User: The target is a DUF6686 family protein from Persicobacter, possibly a single domain of it.

Target sequence: MCQHRSLYKSDGLHIGQCRQCNKISIQYLNLMFNFSKSAYFQFTEELSALNFKDHAYRLQDQQARIVLRTADQNFSYHLTETELHDLQQACQQAKLLVEAQTLIASA

Starting minibinder: GIYRFKGKLKKGYYVEMAFEYDPDYDDPSLDIEIYNPDDKLVVDKYYDKDDFTEKEIEAYKKMEYLNEILN

All structures and binding changes here are a computational model's predictions, not experimental observations.

The first trial is I34→Y. In the binder's third strand, I34 rests against the target's helical residues L96 and L97. What happens?

Model: Predicted affinity decreases sharply against the starting design, which remains the reference. The model cannot place the variant reliably. Tyrosine is probably too bulky for the space beside those leucines.

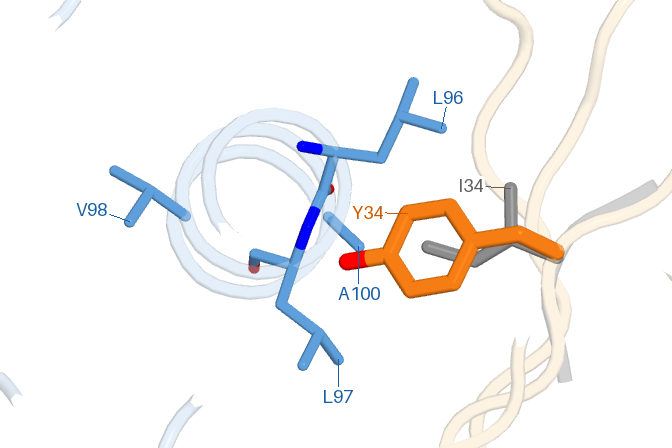
I34→Y is overlaid on the earlier pose near target L96, L97, V98 and A100, with the old side chain gray, the new one orange and target residues blue. Dashes in these pictures mark polar contacts in a single prediction; the text follows the consensus of the predictions, so the two can differ.

User: What about I32→L? On the same strand, I32 contacts target L97.

Model: It underperforms in silico and is dropped. The binding geometry becomes uncertain. Leucine is equally large and greasy, so isoleucine's branching near the backbone, which suits strands, may be what matters.

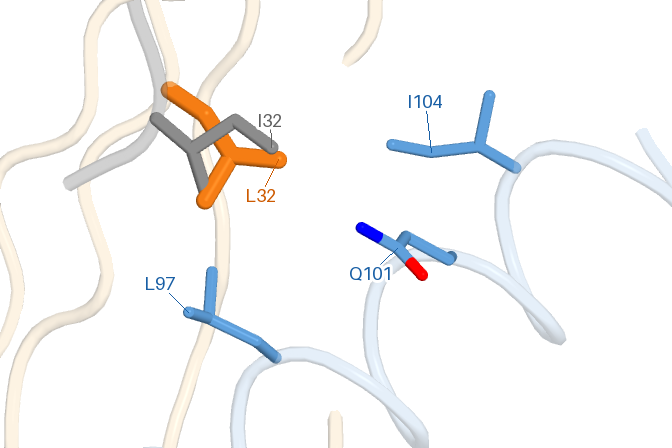
I32→L is shown with target L97, Q101 and I104.

User: V43, in the binder's fourth strand, lies against target Q93, L96 and L97. How does V43→Y fare?

Model: It is predicted to destabilize the complex badly, so valine stays. No dependable arrangement emerges. A large ring likely crowds the helix where compact valine fits.

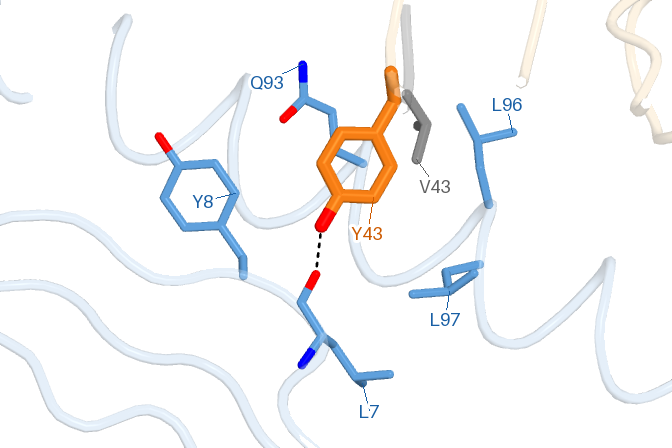
V43→Y is shown with target L7, Y8, Q93, L96 and L97.

User: Next is L9→S/F52→M. First-strand L9 meets target E99 and L103, while loop residue F52 only grazes target R19.

Model: The pair is expected to hurt considerably and is discarded. The model settles on no clear binding mode. Serine would remove nonpolar cover from L103, a plausible cause, though this trial cannot separate the replacements.

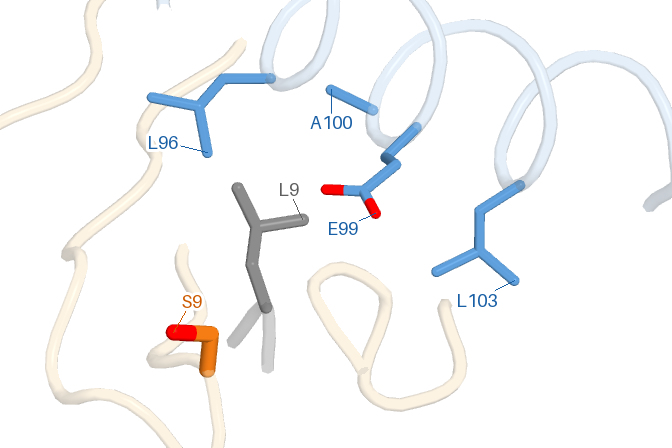
L9→S is shown with target L96, E99, A100 and L103.

User: And Y47→F/E56→A? Fourth-strand Y47 leans on target R5 and hydrogen-bonds to the backbone of target S6. E56, in the binder's helix, forms a salt bridge with R5.

Model: Predicted affinity falls steeply, and the reference stands. The variant's placement is unreliable. Phenylalanine lacks the hydroxyl and alanine the charge, so either or both may loosen the hold on the target's strand.

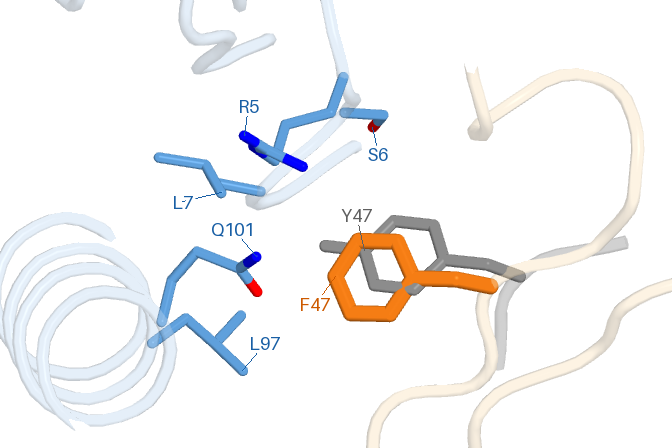
Y47→F is shown with target R5, S6, L7, L97 and Q101.

User: How about L9→Y/M63→F? L9 touches target E99 and L103, and M63, in the binder's helix, just brushes target I104.

Model: This variant underperforms by a wide margin in silico, and neither replacement is kept. There is no trustworthy pose to inspect. The rigid rings may fit poorly against the target helix, but either could be responsible.

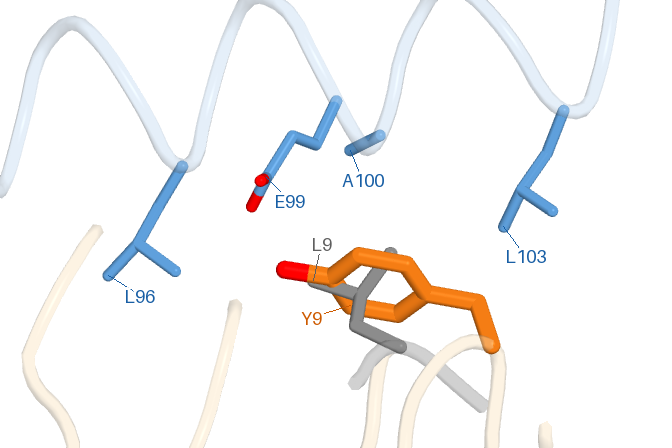
L9→Y is shown with target L96, E99, A100 and L103.

User: K8, in the binder's first strand, has only marginal contact with target L103. What does K8→L do?

Model: Predicted affinity is essentially unchanged, so the reference keeps lysine. Leucine hardly reaches L103 either, which probably explains the indifference. Elsewhere, backbone hydrogen bonds appear from binder D51 to target R5 and from binder F52 to target R19, without evident benefit.

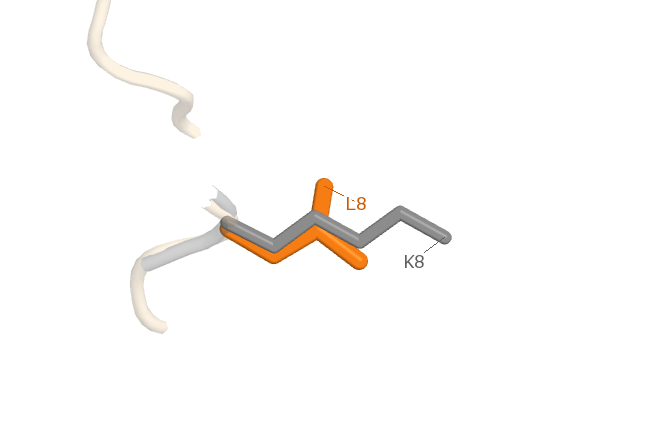
K8→L is shown with no target residue close enough to draw.

User: Consider Y47→H/T53→E. Y47 engages target R5 and the S6 backbone, and loop residue T53 rests against target R19.

Model: The combination is expected to hurt and is set aside. H47 loses both contacts and only skims target Q101, while E53 sits at the fringe of target R19 and Q20. Binder K45 also lets go of S6, although binder E56 gains a salt bridge to R19. Histidine may be too short to reach the target strand, but the cost could come from either replacement.

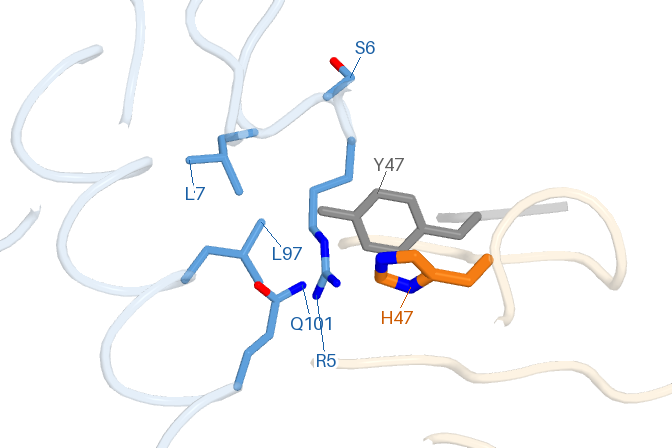
Y47→H is shown with target R5, S6, L7, L97 and Q101.

User: What of F5→Y/E56→H? First-strand F5 lies against target L103, I104 and A107, and E56 pairs with target R5.

Model: Strong destabilization is predicted, leaving the reference as it is. The model finds no convincing fit. A hydroxyl enters a nonpolar patch while the negative charge facing R5 disappears, and either could be costly.

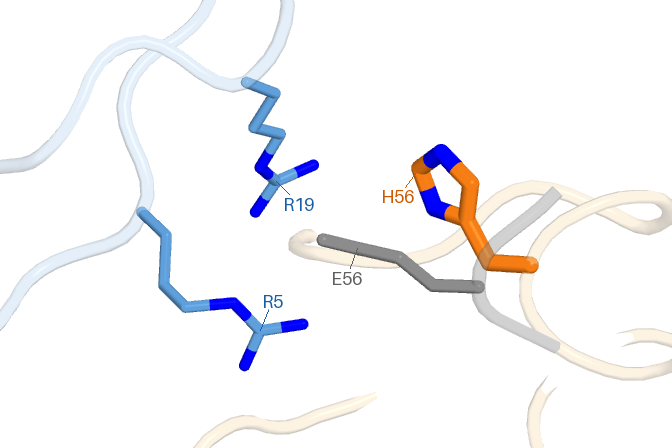
E56→H is overlaid on the earlier pose near target R5 and R19.

User: Now K45→Q/D51→E. Binder K45, in the fourth strand, hydrogen-bonds to target S6 and touches S6 and L97. Loop residue D51 has a backbone hydrogen bond with target R19.

Model: The pair performs about like the reference in silico and is not adopted. Q45 retains only L97, and E51 is loosely near target R5, S6 and R19. Meanwhile binder M17 gains contact with target A100, and binder F52 makes a backbone hydrogen bond with R19. These gains may offset the losses.

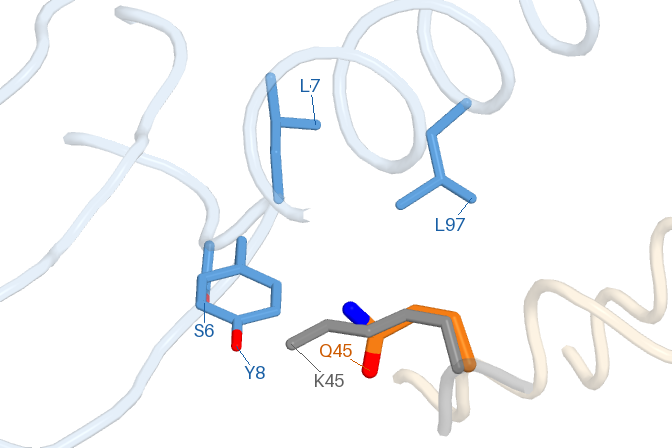
K45→Q is shown with target S6, L7, Y8 and L97.

User: What happens with L9→E/Y13→E? L9 contacts target E99 and L103, and second-strand Y13 covers target L96.

Model: Predicted affinity drops heavily, so both are rejected. How this variant would sit is unresolved. Carboxylates are poor partners for leucines, and E99 may repel them, though their separate effects are unknown.

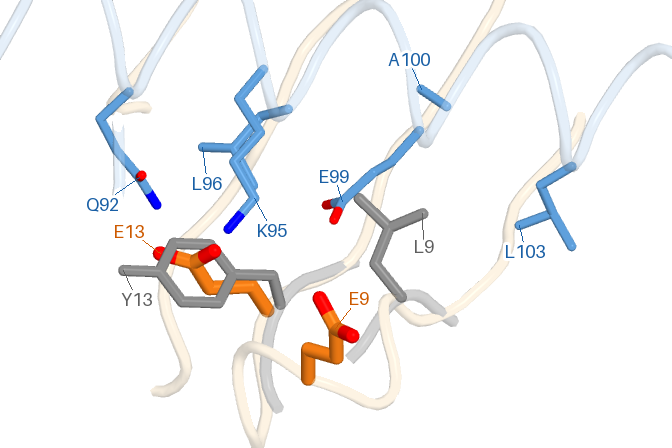
L9→E/Y13→E is overlaid on the earlier pose near target Q92, K95, L96, E99, A100 and L103.

User: And F52→Q alone? That binder loop residue makes only glancing contact with target R19.

Model: It is expected to hurt greatly and is not retained. The model loses confidence in the pose. So faint a contact does not explain this; perhaps a nonpolar side chain here supports the binder's own loop.

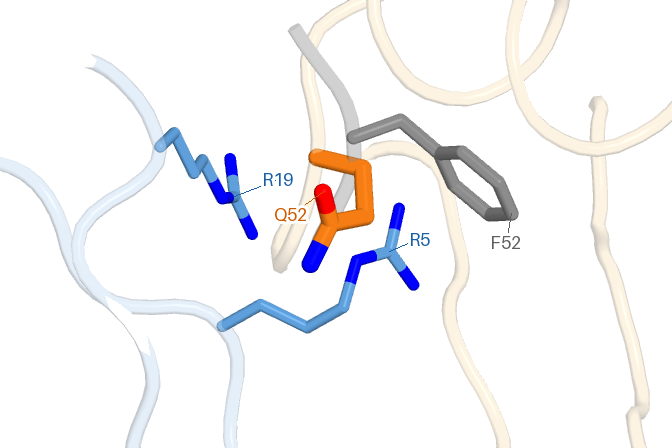
F52→Q is overlaid on the earlier pose near target R5 and R19.

User: How does E56→D fare? E56 forms the salt bridge from the binder's helix to target R5.

Model: Predicted affinity increases greatly, and this becomes the reference. D56 bridges to both R5 and R19 of the target. Binder M17 gains contact with target A100, while binder K45 no longer rests against S6. The shorter acid probably positions its charge better beside the arginines, and has less flexibility to lose.

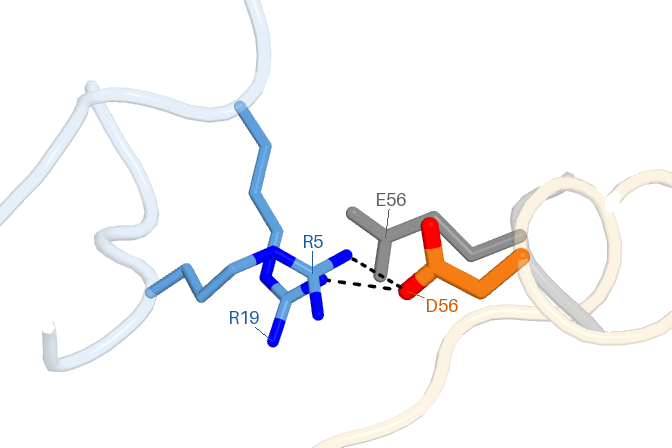
E56→D is shown with target R5 and R19.

User: From that reference, what does F5→E do? Binder F5 now contacts target L103 and I104.

Model: It is predicted to destabilize the complex severely, so phenylalanine stays. E5 makes no lasting target contact, binder L9 loses target L103, and binder M17 loses target A100. The ring likely anchors this nonpolar patch and steadies its neighbors, which a charged side chain cannot do.

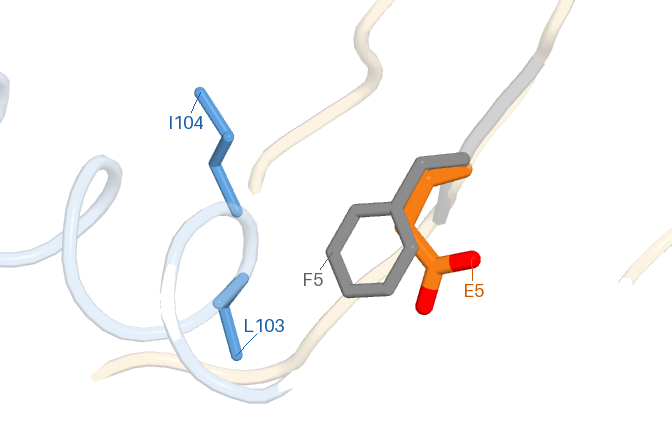
F5→E is shown with target L103 and I104.

User: Next comes K45→H/F52→M. In the reference, binder K45 lies against target L97, and F52 scarcely meets target R19.

Model: The pair outperforms the reference in silico and takes its place. H45 hydrogen-bonds to the backbone of target S6 and nestles against target L7 and L97, while M52 stays marginal to R19. Histidine's ring may link the target's strand and helix, and methionine keeps the loop position nonpolar, unlike glutamine. Neither replacement is tested alone, so the credit cannot be divided.

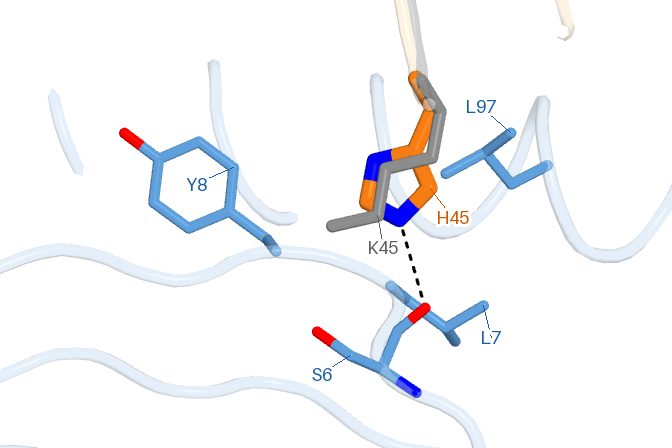
K45→H is shown with target S6, L7, Y8 and L97.

User: What about K10→P/Y47→W? First-strand K10 lightly touches target E99, and Y47 contacts target R5 and hydrogen-bonds to the S6 backbone.

Model: Together they are expected to help, and both are carried forward. P10 settles against E99. W47 preserves the R5 contact and S6 hydrogen bond and also reaches target Q101. Binder K11 gains a salt bridge with target E45, though it approaches the like-charged target K95. The backbone hydrogen bond with target R19 passes from binder D51 to D50, and D56 loses its R19 salt bridge. Tryptophan offers a broader ring that still donates a hydrogen bond, and proline may stiffen the adjoining turn; either could account for the gain.

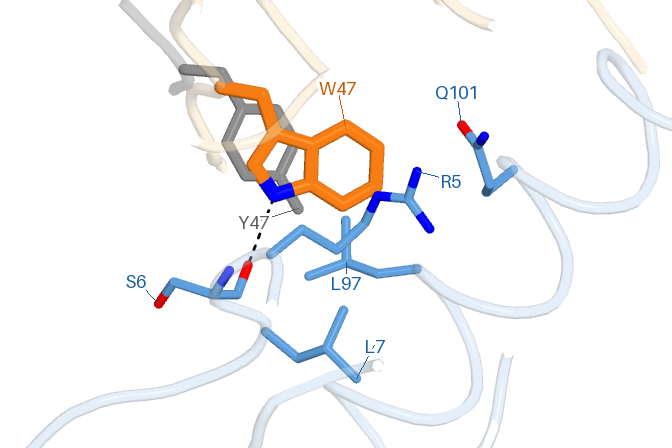
Y47→W is shown with target R5, S6, L7, L97 and Q101.

User: Which design is best overall, and what does this target want?

Model: The best carries K10→P/K45→H/Y47→W/F52→M/E56→D. It far outperforms the starting design in silico, with a confidently modelled interface.

Final sequence: GIYRFKGKLPKGYYVEMAFEYDPDYDDPSLDIEIYNPDDKLVVDHYWDKDDMTEKDIEAYKKMEYLNEILN

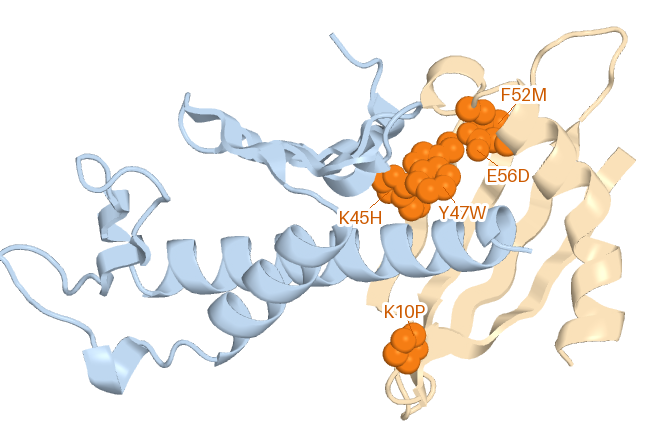
The whole final complex is shown with the target pale blue, the binder pale orange and the side chains that differ from the start as orange spheres.

The predictions favor close-fitting nonpolar cover for the target helix. Binder F5 meets target L103 and I104, while compact, branched I32, I34 and V43 gather around target L97. Binder L9, Y13, V15, M17, Y60, M63 and L66 extend that cover along the helix.

At target R5, S6 and R19, they favor polar complementarity. Binder position 56 suits a short acid: aspartate pairs with R5 and, in the final design, hydrogen-bonds to target Q101. Positions 45 and 47 suit rings that hydrogen-bond to the S6 backbone, here histidine and tryptophan, although each arrives with a second replacement. So does proline at 10, beside target E99. The binder loop that holds R19 appears to need a nonpolar residue at 52.

The predictions argue against tyrosine at 34 or 43, leucine at 32, glutamate at 5 and glutamine at 52. On evidence from paired replacements only, they also discourage changing L9 or Y13, putting phenylalanine or histidine at 47, and removing the negative charge at 56.